# Side-chain swaps in a nanobody against a DUF357 domain-containing protein

The starting design is a 126-residue nanobody modelled against a helical face of a DUF357 domain-containing protein, of which the sequence here may be a single domain. Numbering runs sequentially along each chain, not by an antibody scheme.

Target: MDEKTRIEKDIIMFEENIKHINKKMLTNRQKKIVELASQYYEDTKYYTKKKDYFTAFGCVNYAHGLLDVILQTTTQRDEPYES

Starting design: DVQLVESGGGLVQAGGSLRLSCAASGFTLSTYNMYWGRQAPGKGREWVSGISWFGGRTAYASSVKGRFTISRDNAKNTLYLQMNNLKPEDTALYYCVKSTLALFIPLSDDADYYYWGQGTQVTVSS

The two are predicted to dock like this:
Amino acid sequence: MDEKTRIEKDIIMFEENIKHINKKMLTNRQKKIVELASQYYEDTKYYTKKKDYFTAFGCVNYAHGLLDVILQTTTQRDEPYES
Amino acid sequence: DVQLVESGGGLVQAGGSLRLSCAASGFTLSTYNMYWGRQAPGKGREWVSGISWFGGRTAYASSVKGRFTISRDNAKNTLYLQMNNLKPEDTALYYCVKSTLALFIPLSDDADYYYWGQGTQVTVSS
């Protein structure tokens, strides 16, 4: 799988995953993290268009990492103990 | 509409200090990476300093590190550059720059993504 195709799949994955964020349940700090993730997602599209796939891949993975933290910290069903 | 208005430039003797200000309007400064750039006579534009909106990281060109300090006042929607121990080679038109890109290292100067003000002249005499 070439670099462009891999990055495009990560873009689609981000678009799908952000639909699972319930913004009404976020603190102001968590909202800023989601905003930063969204900015890196947009950067990914910019650098992909410029054919800078090294930079684009870094951006999209950072965006996923930020979003994953939000998704993990707002999920309550699978938290079996306090820490 | 987006406006960046630089001020605080002028003529100063070598070793002196100046403080540049950039009044931003049409956007909230605290949600964008911001930079100072400069252009010396007969030379291309160069990045001088930057400050990230998330986490407040700062970066400096090696030629100014230790002498210049970037800062911001989010309540006043204003970016600053404190310039100490000025040298003749610091003579340039200094620009305030807004970025819409999240990546802090400015890998391009694409005008659709980097908004430059009109600039303020700094002239350092020997």

In CDR1, the T31 backbone hydrogen-bonds to target Q39. In CDR2, W53 and F54 cover target K32 and L36, with W53 also bonding to Q39 and F54 reaching I33. CDR3 lays L101, A102 and L103 across target Q39, Y40, D43, Y46 and Y47, making backbone hydrogen bonds to D43. Further along that loop, S108 and Y113 meet target Y46, and D110 pairs with target K50.

All structures and binding effects here are a prediction model's presumably sensible estimates, and none is a measurement. Each round modifies the incumbent, the best design up to that point.

## Round 1: F54V/Y113Q

Two binder aromatics are replaced: F54, which lies against target K32, I33 and L36, and Y113, which rests on target Y46. Predicted binding with F54V/Y113Q worsens. The variant has no reliable placement. Lost ring surface at either end of the interface may be responsible.

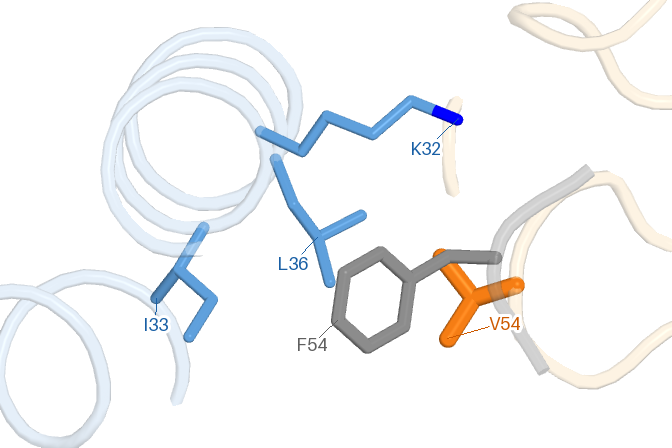
F54V near target K32, I33 and L36, with the old side chain gray, the new one orange and target residues blue. The close-ups each come from a single predicted structure, whose polar contacts are dashed; only those that persist from model to model count as bonds in the text.

## Round 2: L103R/Y113R

Binder L103 touches target Y47 and bonds to D43 through its backbone, while Y113 leans on target Y46. For the L103R/Y113R variant, the predicted affinity declines. Its position is uncertain, though long, positive side chains may be awkward near the target's lysines.

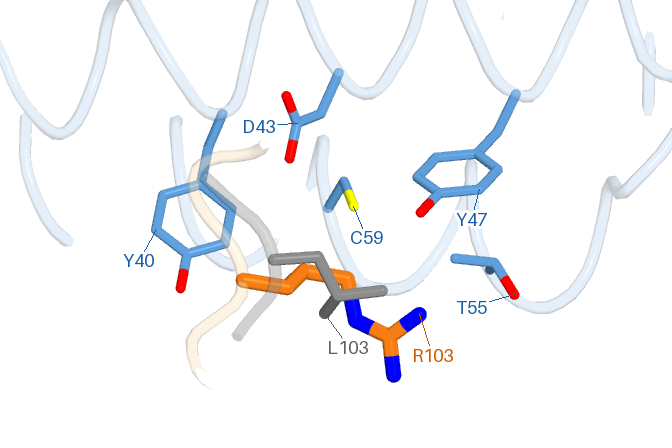
L103R with target Y40, D43 and Y47.

## Round 3: A102G/L103T

Binder A102 nestles against target Q39 and Y40, L103 meets Y47, and both backbones bond to D43. Should the binder carry A102G/L103T, its affinity is expected to fall. No dependable pose emerges. Glycine removes a methyl group and adds flexibility, which could loosen the loop.

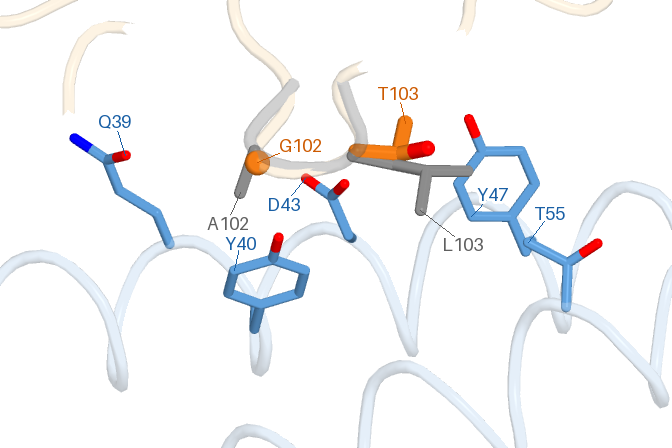
A102G/L103T laid onto the earlier pose, with target Q39, Y40, D43 and Y47.

## Round 4: L103T/S108D

The swap at L103, beside target D43 and Y47, now accompanies one at S108, which hydrogen-bonds to target Y46. Modelled binding with L103T/S108D improves, making this the incumbent.

T103 keeps the backbone bond to target D43 and adds one from its hydroxyl. D108 holds target Y46 and gains a salt bridge to K50. Elsewhere, binder Y32 engages target E35 and I105 meets target Y46. Both swaps supply complementary polar groups, so either may account for the gain.

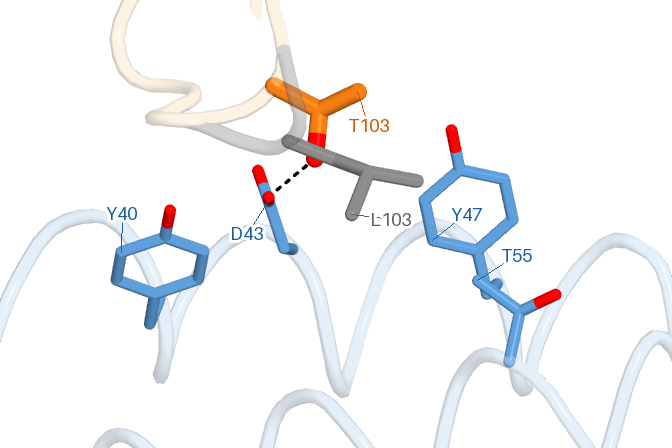
L103T with target Y40, D43 and Y47.

## Round 5: W53F/A102G

Binder W53 covers target L36 and Q39 and hydrogen-bonds to the latter, while A102 sits by Q39, Y40 and D43. For the W53F/A102G variant, the computed affinity declines sharply. The model cannot place it convincingly. Phenylalanine lacks tryptophan's ring NH donor, and glycine may again slacken CDR3.

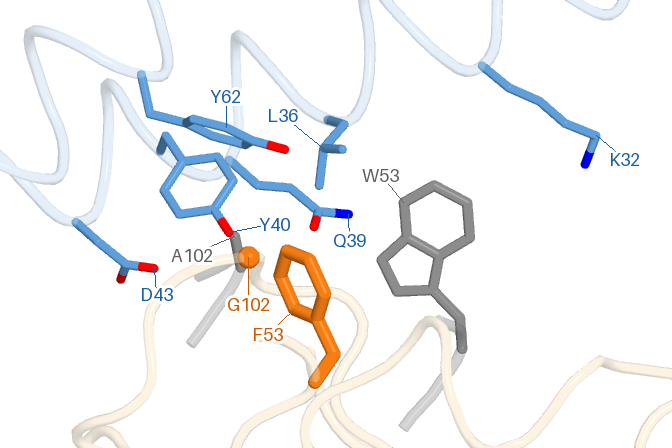
W53F/A102G with target L36, Q39, Y40 and D43.

## Round 6: F54N/T100S

Binder F54 now touches only target L36, and T100 just grazes target Q39 and E42. Should the binder carry F54N/T100S, its affinity is predicted to hold roughly steady, so the incumbent stays.

S100 remains peripheral and N54 finds no lasting partner. Binder W53 leaves target Q39, and Y32 loses its bond to target E35. The contacts do not explain why these losses cost so little.

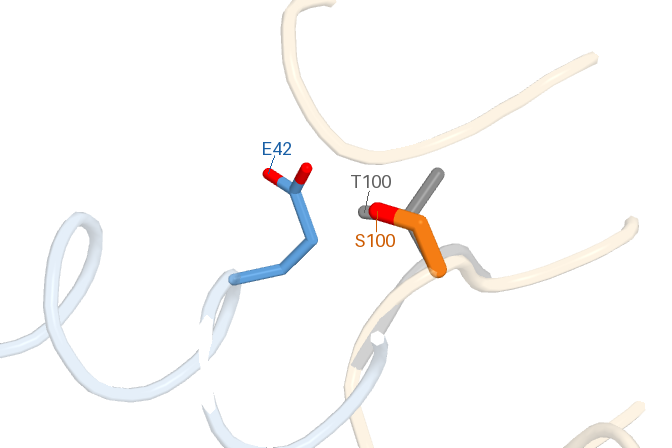
T100S beside target E42.

## Round 7: T103D/Y114D

Binder T103 hydrogen-bonds to target D43, whereas Y114 has no regular partner. Predicted binding with T103D/Y114D worsens greatly. The pose is unresolved, but an aspartate at 103 would face the target's own D43, making repulsion a plausible cause.

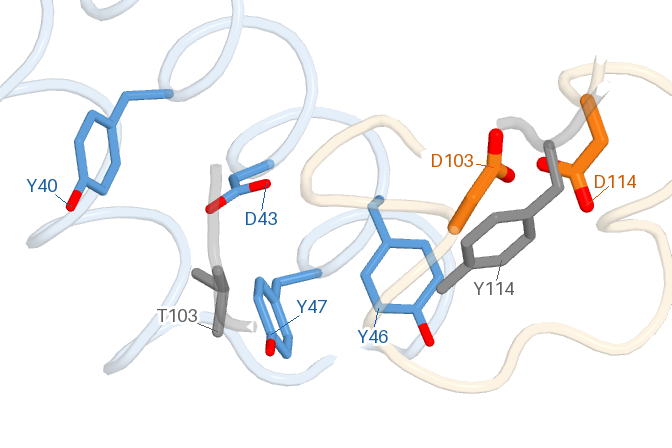
T103D/Y114D laid onto the earlier pose, with target Y40, D43, Y46 and Y47.

## Round 8: T100S/I105P

Binder T100 skims target Q39 and E42, and I105 rests against target Y46. For the T100S/I105P variant, the predicted affinity improves greatly, and it becomes the incumbent.

S100 stays marginal and P105 only brushes target Y46 and Y47. However, binder T103 now fits against target D43 and Y47 and gains a hydrogen bond to Y47. Proline restricts the backbone and may hold the loop in a favorable shape. T100S was part of a neutral pair in round 6, which points toward the proline without isolating it.

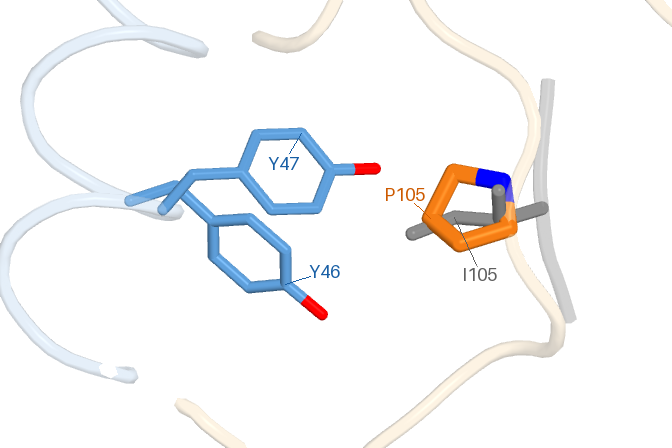
I105P beside target Y46 and Y47.

## Round 9: A102G/D110S

Binder A102 fits against target Q39 and Y40, and D110 now forms a salt bridge with target K49. Should the binder carry A102G/D110S, its affinity is expected to fall steeply.

G102 makes backbone bonds to target Y40 and D43 but loses the snug fit. S110 gives up the salt bridge and only skims target Y46 and K50. Either loss could matter, although every pair containing A102G has ranked lower.

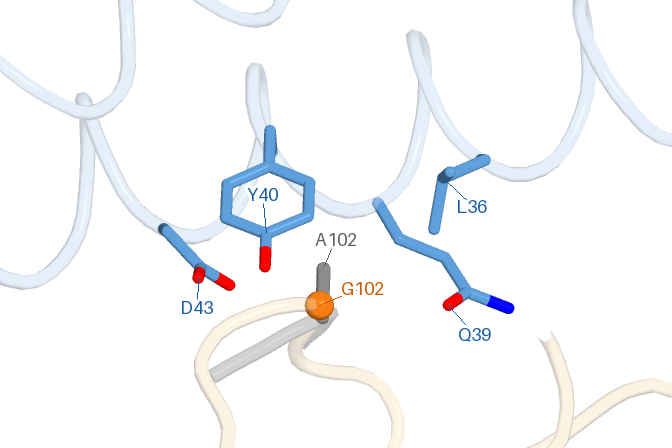
A102G with target L36, Q39, Y40 and D43.

## Round 10: L101Q/D112E

Binder L101 lies across target E42, D43 and Y46, and D112 pairs with target K49. Modelled binding with L101Q/D112E worsens markedly, and no trustworthy pose results. Glutamine may suit the face of Y46 less well than leucine, while glutamate keeps the charge but changes its reach.

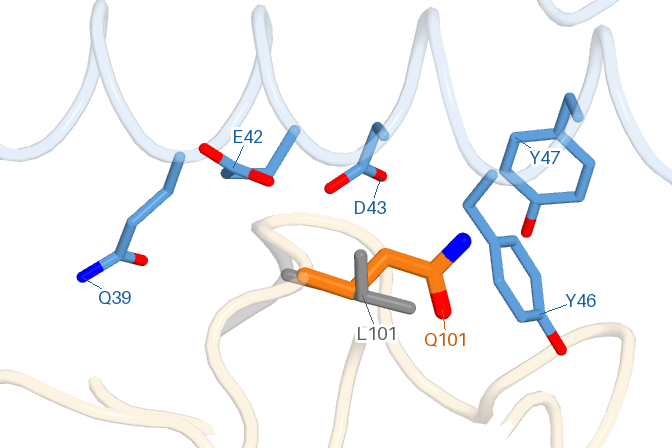
L101Q laid onto the earlier pose, with target E42, D43 and Y46.

## Round 11: Y32L/L101V

Binder Y32 touches and hydrogen-bonds to target E35, while L101 spans target E42, D43 and Y46. For the Y32L/L101V variant, the computed affinity declines steeply. Its placement is doubtful. Leucine has no hydroxyl to offer E35, and valine may be too short for the span.

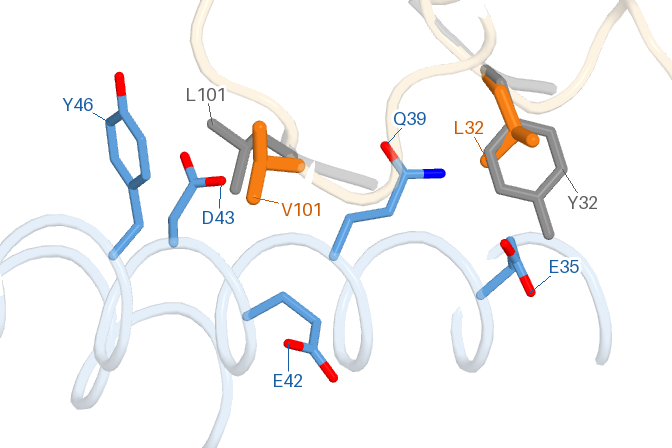
Y32L/L101V with target E35, E42, D43 and Y46.

## Round 12: A102D/T103I

Binder A102 adjoins target Q39, Y40 and D43, and T103 bonds to D43 and Y47. Should the binder carry A102D/T103I, its affinity is predicted to drop far. The model settles on no firm arrangement. Aspartate probably crowds negative charge near D43, and isoleucine cannot replace threonine's side-chain hydrogen bonds.

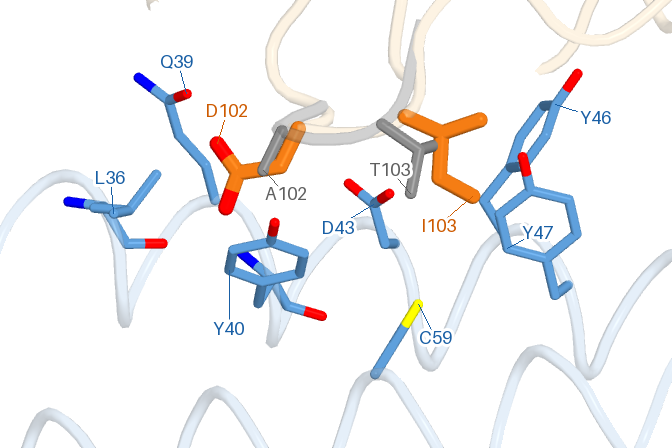
A102D/T103I laid onto the earlier pose, with target Q39, Y40, D43 and Y47.

## Round 13: D112L/Y113N

Binder D112 pairs with target K49. Y113 lies along target E42, K45 and Y46 and bonds to the Y46 backbone. Predicted binding with D112L/Y113N worsens greatly.

L112 finds no partner, while N113 touches and bonds to Y46 alone. The pose shifts: binder W53 and F54 gain contacts around target K32, I33 and E35, but binder Y32 leaves E35 and L101 leaves E42. Losing the charge pair and the ring may unseat this end of CDR3.

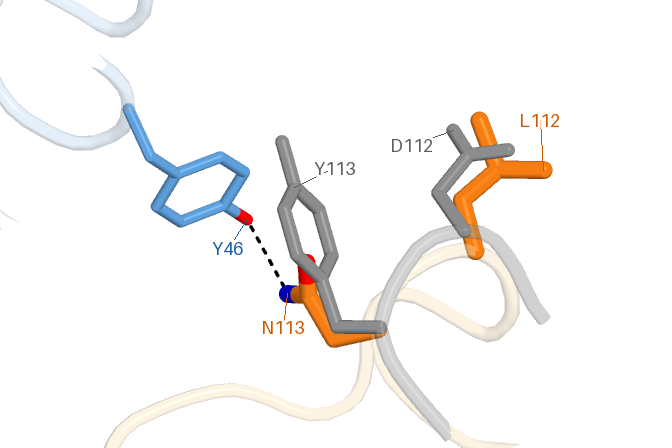
D112L/Y113N near target Y46, with the old binder laid onto the new pose.

## Round 14: F54N/G55D

In CDR2, F54 touches target L36 and G55 has no persistent contact. For the F54N/G55D variant, the predicted affinity improves, and it takes over as the incumbent.

N54 still meets L36, and D55 has no steady partner. Binder L107 gains contact with target Y47, while W53 eases away from target Q39 and T103 from D43 and Y47, both keeping their hydrogen bonds. These changes do not clearly explain the gain. Asparagine and aspartate often suit turns, so loop shape may contribute.

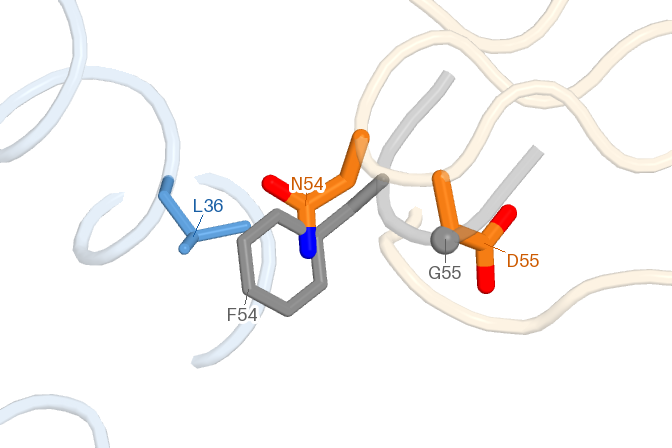
F54N/G55D near target L36.

## Round 15: Y32V/L107W

Binder Y32 holds target E35, and L107 rests on target Y47. Should the binder carry Y32V/L107W, its affinity is expected to fall sharply.

V32 only brushes target E35 and Q39, and W107 makes no lasting contact. Binder T103 sits closer, but T31, W53 and N54 lose their links to target K32, Q39 and L36, respectively. Tyrosine may help anchor CDR1 and CDR2, and tryptophan may be too bulky for leucine's place.

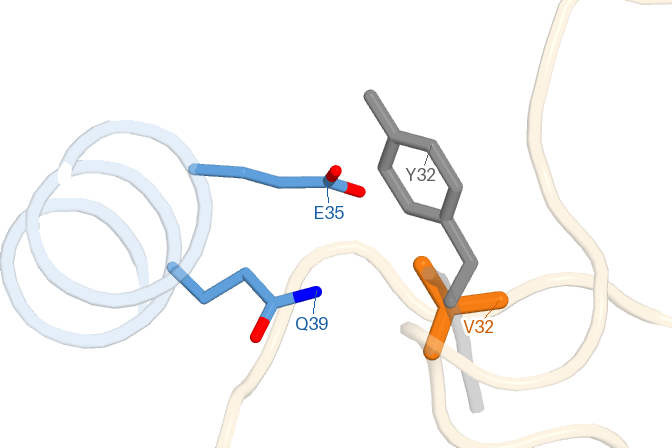
Y32V with target E35 and Q39.

## Round 16: D108N/Y113R

Binder D108 and Y113 both touch and bond to target Y46, and D108 also pairs with K50. Computed binding with D108N/Y113R worsens considerably.

N108 keeps Y46 but loses the salt bridge. R113 leaves Y46 and pairs with target E42, lying close to the like-charged K45. Binder W53 also loses its bond to target Q39. The new salt bridge apparently cannot offset the losses and likely repulsion.

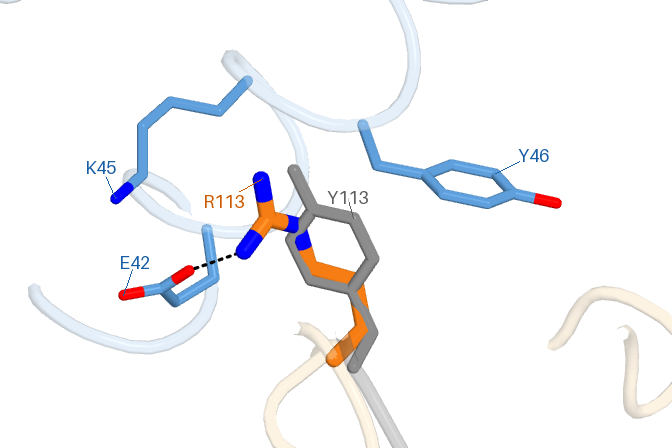
Y113R with target E42, K45 and Y46.

## Round 17: Y32P/D108E

Binder Y32 bonds to target E35, and D108 links target Y46 and K50. For the Y32P/D108E variant, the modelled affinity declines sharply.

P32 merely grazes target Q39. E108 keeps the K50 salt bridge but loses Y46, suggesting that aspartate's length suits both partners. The CDR1 and CDR2 links lost in round 15 go again, so the damage may come from either swap.

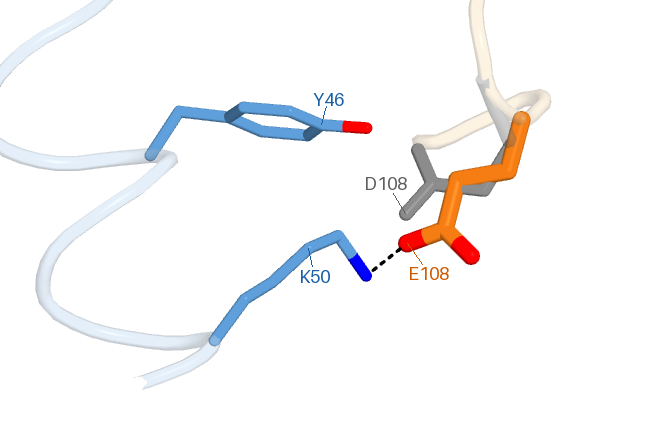
D108E with target Y46 and K50.

## Round 18: D108L/Y113K

Binder D108 and Y113 share target Y46, with D108 also reaching K50. Should the binder carry D108L/Y113K, its affinity is predicted to fall a long way.

L108 disengages, and K113 pairs with target E42 uncomfortably near K45. Binder L107 and D109 move onto target Y46, but D112 loses target K49. As in round 16, trading an acid and a ring for added positive charge seems ill suited to this lysine-rich patch.

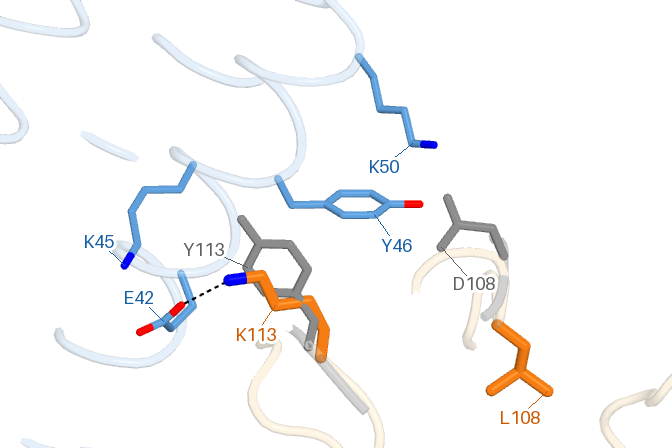
D108L/Y113K with target E42, K45, Y46 and K50.

## Round 19: T103S/D110A

Binder T103 bonds to target D43 and Y47, and D110 pairs with target K49. Predicted binding with T103S/D110A worsens greatly.

S103 preserves the hydrogen bonds, while A110 trades its salt bridge for contact with target Y46. Binder Y32 and W53 lose their bonds to target E35 and Q39. The missing charge is a likely cause, echoing round 9, though threonine's methyl may also matter.

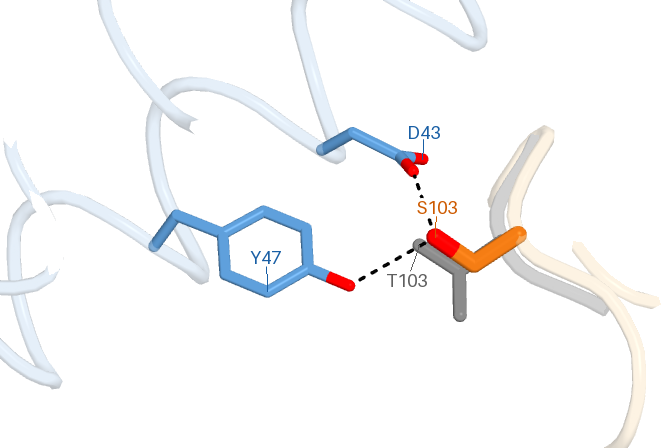
T103S with target D43 and Y47.

## What this target wants from a binder

The best design comes from round 14 and carries F54N/G55D/T100S/L103T/I105P/S108D. It has a confidently modelled interface and is predicted to bind far better than the start.

Final design: DVQLVESGGGLVQAGGSLRLSCAASGFTLSTYNMYWGRQAPGKGREWVSGISWNDGRTAYASSVKGRFTISRDNAKNTLYLQMNNLKPEDTALYYCVKSSLATFPPLDDDADYYYWGQGTQVTVSS

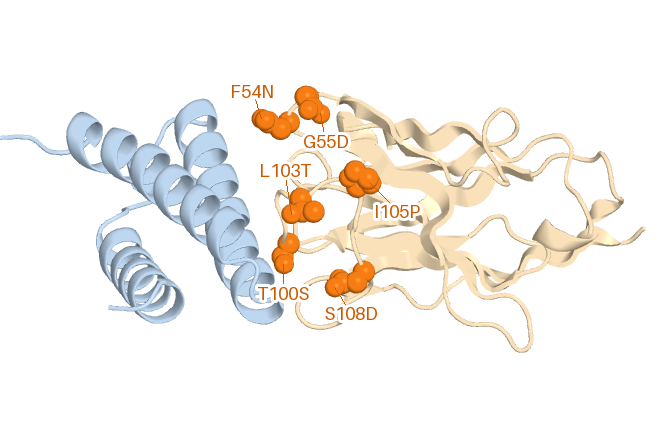
The final complex, with the target pale blue, the binder pale orange and side chains that differ from the start as orange spheres.

The predictions favor an interface carried mainly by CDR3. At its center, they prefer leucine at 101 against target Y46, alanine at 102 against Q39 and Y40, and a small hydroxyl-bearing side chain at 103, as threonine provides, for D43 and Y47. Proline at 105 probably shapes the loop, and leucine at 107 covers target Y47. Aspartates at 108, 110 and 112 complement target K49 and K50, with tyrosine at 113 holding Y46. At the other end, binder Y32 and W53 supply rings that hydrogen-bond to target E35 and Q39, while positions 54 and 55 accept small polar residues.

The predictions disfavor glycine at 102, acids beside target D43, positive charge at 113, removal of the CDR3 aspartates, and smaller replacements for Y32 or W53. Because every swap comes in a pair, each single-position preference remains an inference.